# A minibinder against a Vibrio phage tail protein

Target, a phage tail protein from Vibrio: MLKHFISSTNGEYIKSEKLTVKMGYTTSKPLPDVILDKNEYFAMLDADGKVQYWPDDTGCEWQVKIRFEKVTAYLKSNCTQQKEFDDVTLVTDDYTLKEPATRFDEWIDDDWVTNISNQYIAEFDQVDNQRRHLYFTMVDPLVSESNIKRLQGKEAEAIELERQAIAAREKIQLESPWPVNPEA

Starting binder, 66 residues: SWDAEVERNWRRVEARHGRGPTPDQMMAVVRAKLIVATDEDERRHLQFALLIARQYRKILERRAAA

Folding the sequences together gives this model.
């Protein structure tokens, strides 16, 4: 006998199977001859909207239910602003479901377009700040000490400190490369 | 905001190359410096200044249209 399995949580139709034994959370009532929208599902529920262990014995009927699923949408005027909506039908026109690729994306012609110039500005500034910090902490003290040694007449020590300062600067430049210029 | 980041960098460009020039005048100053610049770090900063000047010009144009 064909039986339809239902979820013990919400009564949602799961699958159909031929059974020879009586099982809880199954019904022999045929599924409605209705084409469901993508957000709809069949649920076997009583008159109070509850799922029953023995649906056929408790007056349950197939109902069409709407699946309310939370969605995240992004503000078209500022891709870094997102909002959770309780359902896709609640998303207002100033938001889009399309996820931006970067924080520099702008909404143009119904799609996200990365503002390459803004991205480059941010990346260049980051590298520049990092290099300045490293020069200040790792290079400038060596140059200052070298100058002092030279004033004291200690030429060999001054030359060695200059060599160390140059090596430190070159290492910083190698390890903190400039971003690619989009206009090059 | 991106306008704020561009404006902050424009003030850095002004500090390095002089106050007073419009964005178009600053681009001309920076291009002239690029003709003779040989140091890679200097050239990268000059190229960045060109881009900042262009972006700041866009901000000024937008504000004038409002």
């Amino acid at each position: 006998m064909l039986k339809h399995f239902i979820s013990s949580t919400n009564g949602e139709y799961i699958k159909s199977e031929k059974l020879t034994v009586k099982m809880g959370y199954t019904t022999s009532k045929p599924l409605p001859d209705v084409i469901l929208d993508k957000n709809e599902y069949f649920a076997m529920l009583d008159a109070d909207g509850k799922v029953q262990y023995w649906p056929d014995d408790t007056g349950c009927e197939w109902q069409v239910k709407i699946r309310f699923e939370k969605v995240t949408a992004y503000l078209k005027s500022n891709c870094t602003q997102q909002k959770e909506f309780d359902d896709v039908t609640l998303v207002t026109d100033d938001y889009t479901l399309k996820e931006p690729a970067t924080r520099f994306d702008e909404w143009i012609d119904d799609d996200w377009v990365t503002n390459i110039s803004n991205q480059y500005i941010a990346e260049f500034d980051q590298v520049d700040n990092q290099r300045r910090h490293l020069y200040f902490t790792m290079v400038d003290p060596l140059v200052s000490e070298s100058n002092i040694k030279r004033l004291q007449g200690k030429e060999a020590e001054a030359i060695e400190l200059e060599r160390q300062a140059i090596a430190a600067r070159e290492k910083i430049q190698l390890e903190s490369p400039w971003p690619v210029n989009p206009e090059a | 905001s991106w306008d704020a980041e561009v404006e902050r960098n424009w003030r850095r460009v002004e500090a390095r190359h002089g106050r007073g020039p419009t964005p178009d005048q600053m681009m001309a100053v920076v291009r002239a410096k690029l003709i003779v610049a040989t140091d890679e770090d200097e050239r990268r900063h000059l190229q960045f200044a060109l881009l900042i000047a262009r972006q700041y010009r866009k901000i000024l144009e937008r504000r004038a249209a409002a």

The site centres on a helical stretch of the target, where Tyr120, Ile121 and Phe124 offer a hydrophobic surface. Nearby, a target loop carries Trp178, Pro182 and Glu183, and charged target residues such as Asp128, Arg131 and Arg169 border the site. The binder meets this surface mainly with its third helix, helped by its first helix and N-terminus.

All structures and binding effects here come from computation, not measurement. Each design is made from, and compared with, the best one so far, called the template. At first this is the starting binder.

## The third helix and the target's loop

What happens when R44F puts an aromatic ring early in the binder's third helix? The design is predicted to bind far more weakly. In the template, Arg44 lies against the target's Phe124 and Trp178 and donates a hydrogen bond to the backbone of target Pro179. With Phe44, the binder cannot be placed reliably on the target. Perhaps this position needs a side chain capable of polar interactions, but there are no new contacts to check that against.

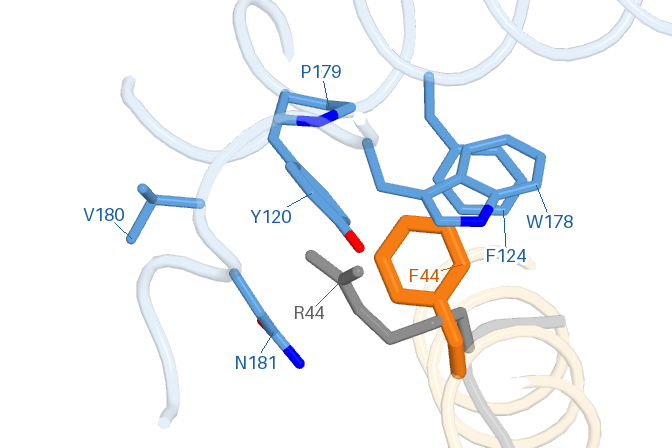
R44F, laid onto the template's pose near target Phe124, Trp178 and Pro179, with the old side chain in gray, the new one in orange and target residues in blue. Throughout, dashed lines are the polar contacts of just the one model drawn; a bond that most other predictions lack is treated as absent in the text.

How does L51Q, two turns along the same helix, fare? It gives a much poorer predicted binder. Leu51 nestles among the target's Tyr120, Ile121, Pro182 and Glu183, between helix and loop, whereas the glutamine design finds no dependable binding arrangement. A likely reason is the cost of burying a polar amide among largely nonpolar surfaces.

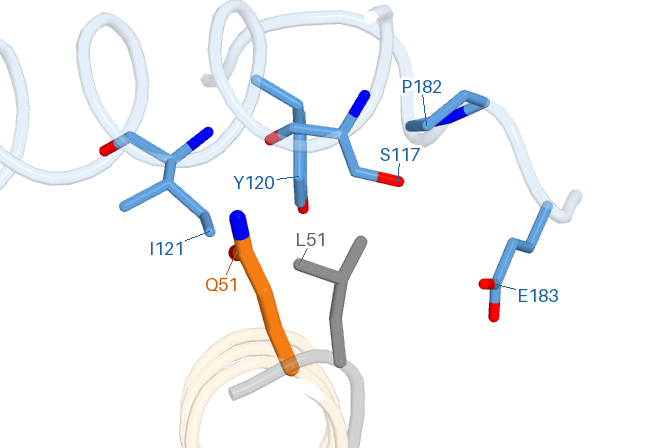
L51Q, laid onto the template's pose among target Tyr120, Ile121, Pro182 and Glu183.

What about L51F at the same position? This design is predicted to bind far more tightly, and it becomes the template. Phe51 keeps all of leucine's partners and also reaches target Ser117. Elsewhere, binder Glu5 now touches target Ile121, binder Asp41 rests against target Trp178, and binder Lys58 forms a salt bridge with target Glu183. The larger, still hydrophobic ring probably fills the space more completely and settles the rest of the binder into place.

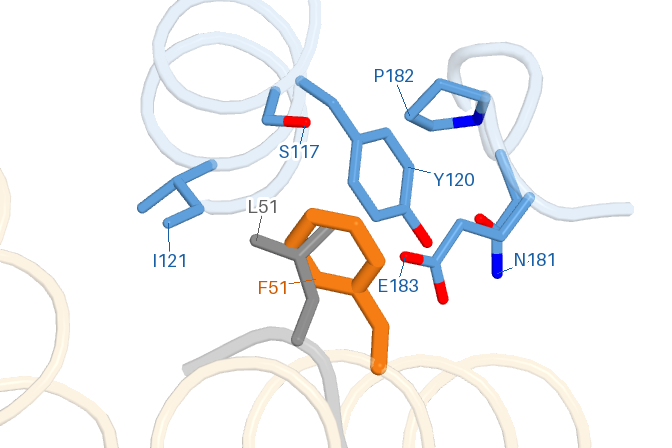
L51F among target Ser117, Tyr120, Ile121, Pro182 and Glu183.

## Along the face of the third helix

What does F48Q do in the middle of the binding face? Predicted affinity is much lower. Binder Phe48 covers the target's Tyr120, Ile121 and Phe124, but Gln48 only grazes target Gln130, with the whole binder displaced. Binder Trp2 and Glu5 both leave target Ile121, and binder Asp41 loses a hydrogen bond to target Trp178. This suggests that nonpolar contact at position 48 helps keep the helix in register.

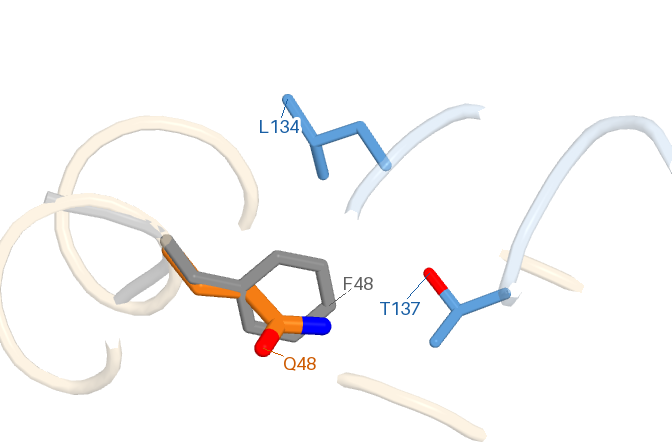
F48Q, with the template laid onto the new pose near target Leu134 and Thr137.

How does the binder respond to E40Q, which removes a charge at the start of the helix? Predicted affinity is about the same, and the template keeps Glu40. That glutamate forms a salt bridge with target Arg131 and touches target Trp178. Gln40 gives up the tryptophan contact but hydrogen-bonds to the same arginine, which may be enough at this polar edge.

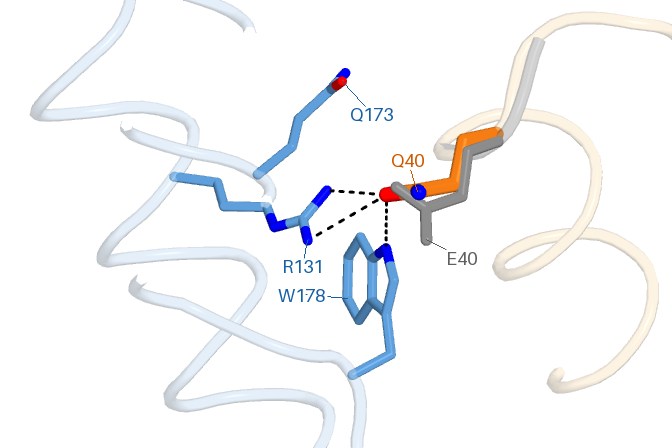
E40Q beside target Arg131, Gln173 and Trp178.

What follows from I52T, an exchange of one branched side chain for another? The edit is expected to reduce affinity sharply. Binder Ile52 leans on target Ile121, while the smaller, more polar threonine makes no lasting contact. Binder Asn9 comes to touch that isoleucine, but binder Glu5 leaves it, and the hydrogen bond from binder Asp41 to target Trp178 is lost. Even a modest hydrophobic contact appears to matter in this part of the site.

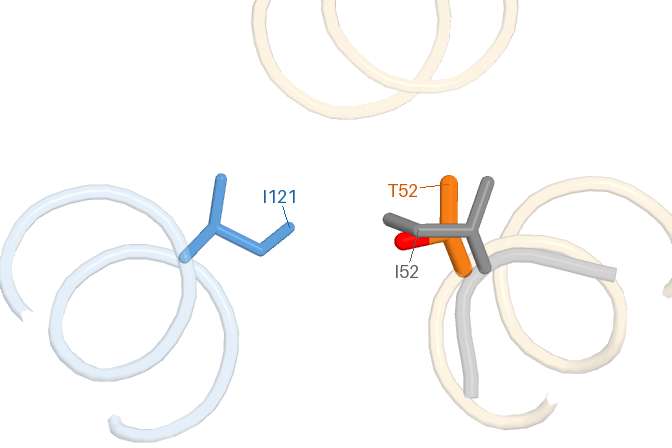
I52T beside target Ile121.

What if F51R places a positive charge near the target's Glu183? The result is expected to be a much weaker binder. The template's Phe51 fits against target Ser117, Tyr120, Ile121, Pro182 and Glu183, but with arginine no trustworthy placement emerges. Burying a charge among these residues presumably costs more than any pairing with the glutamate could repay.

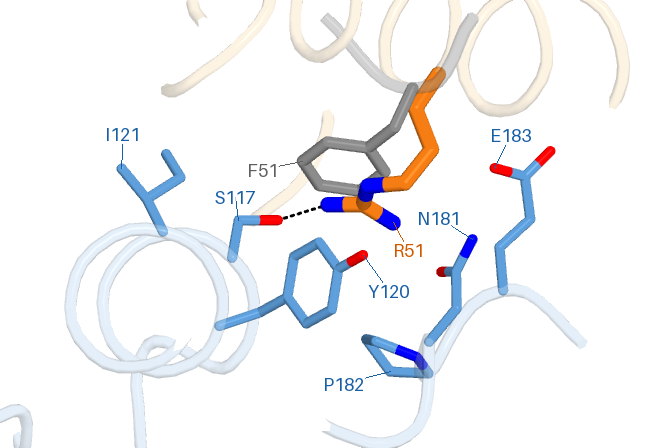
F51R with target Ser117, Tyr120, Ile121, Pro182 and Glu183.

## The start of the first helix

How does E5F, near the binder's N-terminus, turn out? It is a far poorer predicted binder. Glu5 touches only target Ile121, while Phe5 touches target Asn118 and Ala122 as well. These contacts do not explain the loss, and they show that touching more of the target need not improve a design.

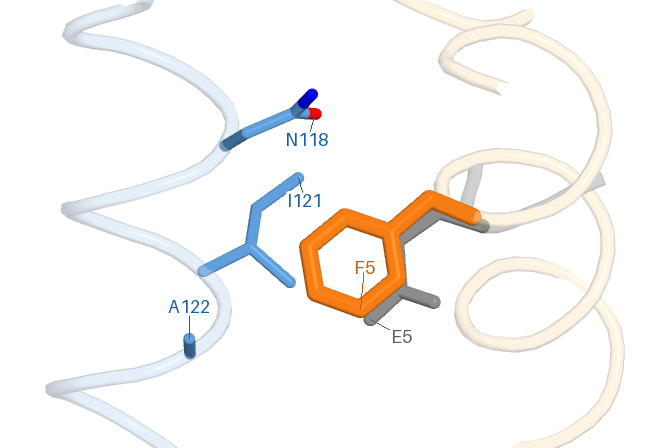
E5F against target Asn118, Ile121 and Ala122.

And what of E5P? This edit is expected to enhance affinity, and it joins L51F in the template. Pro5 keeps the contact with target Ile121 and adds target Asn118. Binder Trp2 rearranges, giving up its packing against target Ser117, Asn118 and Ile121 to lie on target Glu106, while its backbone hydrogen-bonds to Asn118. Binder Gln55 also gains a hydrogen bond to target Ser117. Since phenylalanine reaches Asn118 too, that contact alone is an unlikely cause. Proline is compact, rigid and often comfortable in the first turn of a helix, so it may help by shaping the binder's N-terminus.

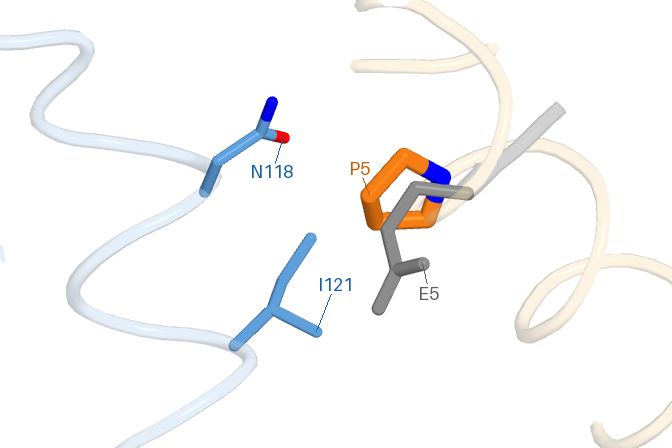
E5P against target Asn118 and Ile121.

## The aromatic centre

What is the effect of trimming a binder ring to a methyl group with F48A? The design is predicted to bind more weakly. Phe48 spans target Tyr120, Ile121 and Phe124, whereas Ala48 reaches only Phe124, which binder Arg44 now touches too. The smaller hydrophobic surface probably accounts for the drop. It is milder than the drop with glutamine on the previous template, which fits a patch that tolerates a small nonpolar group better than a polar one.

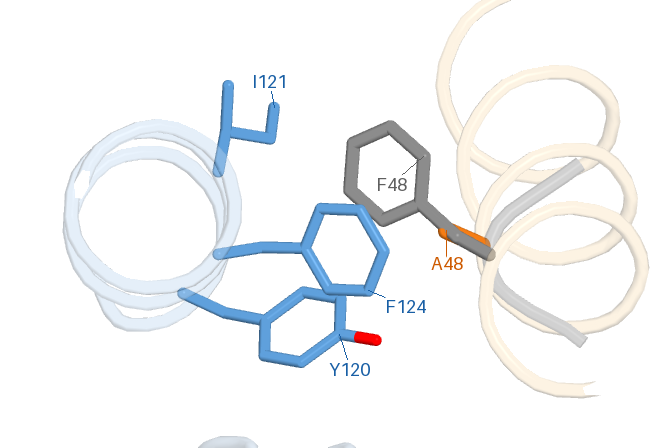
F48A facing target Tyr120, Ile121 and Phe124.

Where does F51S leave the binder? Its predicted affinity is far lower. Of the target residues surrounding Phe51, serine keeps only Tyr120, and the binder moves on the target. Binder Trp2 loses its hold on target Glu106 and Asn118, and binder Pro5 also parts from Asn118, although binder Asp41 gains a hydrogen bond to target Trp178. Together with the glutamine and arginine designs, this points to a need for hydrophobic bulk at position 51.

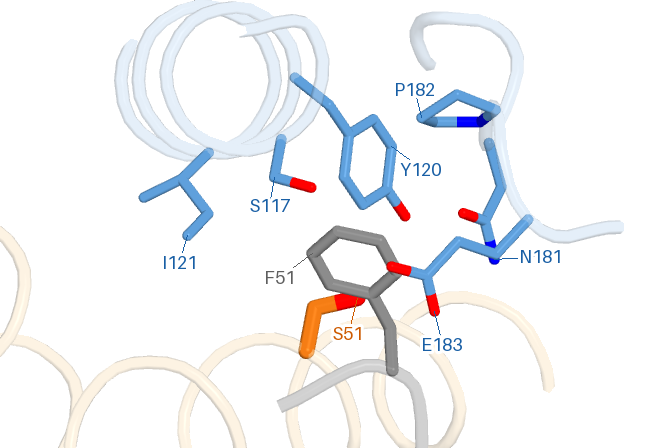
F51S with target Ser117, Tyr120, Ile121, Pro182 and Glu183.

## The polar rim

Does H45V change the picture? The design is predicted to bind about as tightly as the template, which keeps His45. The histidine sits against target Phe124 and hydrogen-bonds to target Asp128, while valine only brushes them. These contacts seem to add little overall, perhaps because water can satisfy the same polar groups.

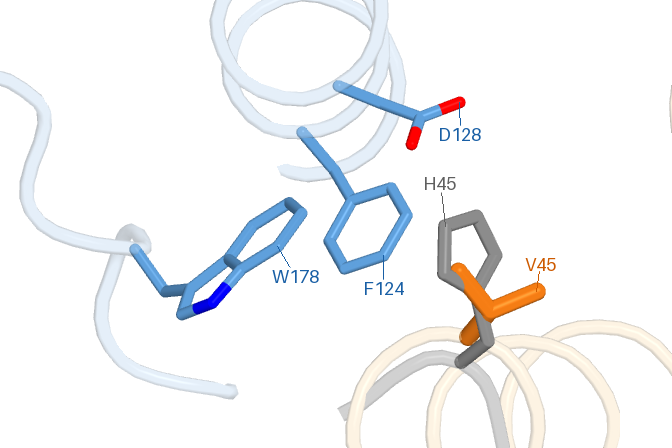
H45V near target Phe124, Asp128 and Trp178.

What does K58H do farther along the third helix? It leaves predicted affinity essentially unchanged and is not carried forward. Binder Lys58 forms a salt bridge with target Glu183, and His58 has no persistent partner on the target. An exposed ion pair is often worth little, and in the template binder Arg54 pairs with the same glutamate.

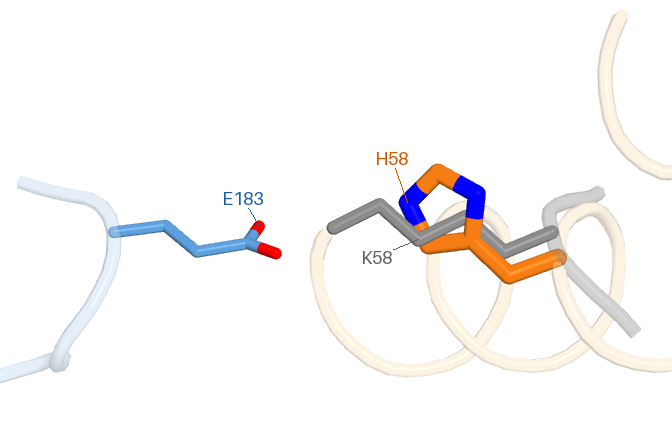
K58H near target Glu183.

How about R54K, which swaps one positive side chain for another? This is an equally good predicted binder, or nearly so, and Arg54 stays. The arginine's salt bridge with target Glu183 dwindles to a glancing contact with lysine. Neither this bridge nor the one from binder Lys58 looks essential alone, though no design edits both positions together.

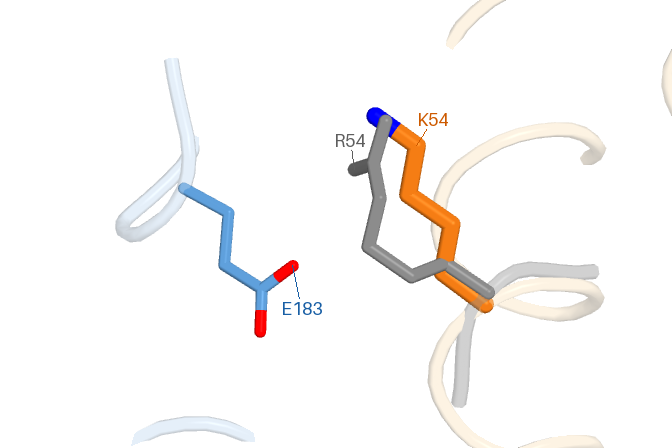
R54K near target Glu183.

What happens when R44H brings a small polar ring to position 44? Little change in affinity is expected, and the template keeps arginine. In this template Arg44 rests on target Trp178, and His44 both rests on it and hydrogen-bonds to it. Binder Trp2 also picks up a contact with target Ile108 and a backbone hydrogen bond to target Asn115. Histidine's polarity may be why it is tolerated where phenylalanine is not, although the two edits are made on different templates.

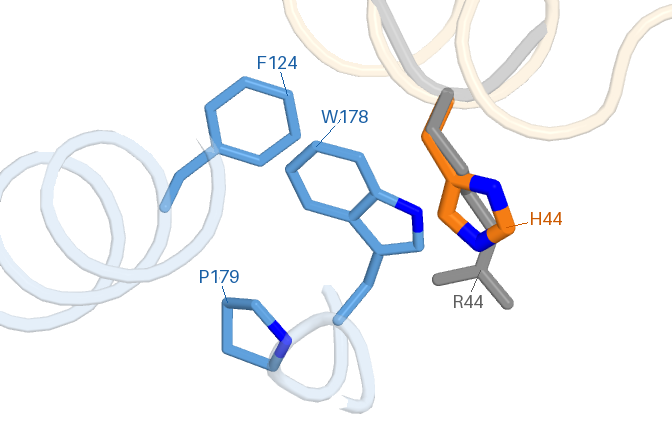
R44H near target Phe124, Trp178 and Pro179.

What comes of D39G, in the binder loop leading into the third helix? Predicted affinity stays about level, and the edit is not adopted. Asp39 forms a salt bridge with target Arg169, while glycine, lacking a side chain, holds no stable contact. This peripheral charge pair therefore appears dispensable.

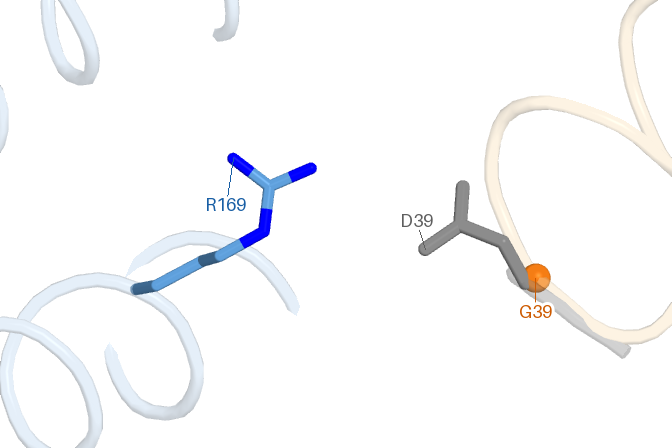
D39G near target Arg169.

## The whole interface

The best design overall carries E5P+L51F. It is a far better predicted binder than the start, and its interface is modelled with confidence.

Its sequence: SWDAPVERNWRRVEARHGRGPTPDQMMAVVRAKLIVATDEDERRHLQFALFIARQYRKILERRAAA

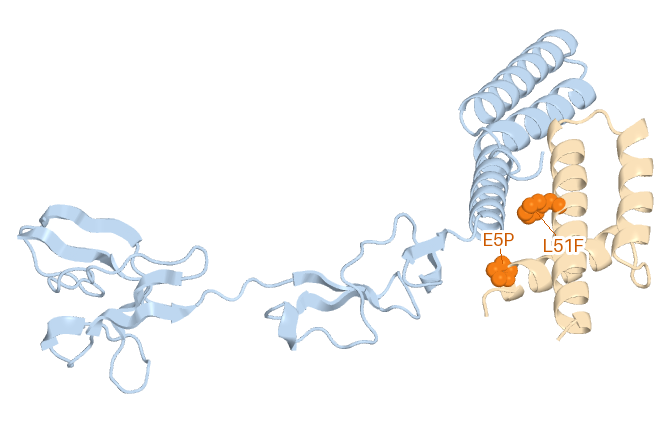
The whole complex, with the target in pale blue, the binder in pale orange and the side chains of E5P+L51F as orange spheres.

The predictions favor a binder whose third helix presents a continuous hydrophobic face to the target's Tyr120, Ile121 and Phe124. Binder positions 48, 51 and 52 carry that face. Of the side chains tried, phenylalanine does best at 48, isoleucine at 52, and phenylalanine at 51, where it also reaches the target's Pro182 and Glu183. At binder position 5, they favor compact, rigid proline.

The rim is more forgiving. Binder positions 39, 40, 45, 54 and 58 can each give up a salt bridge or hydrogen bond with little change in predicted affinity, and position 44 accepts arginine or histidine against target Trp178. What the predictions argue against is phenylalanine at binder position 5 or 44, and small, polar or charged side chains in the hydrophobic centre.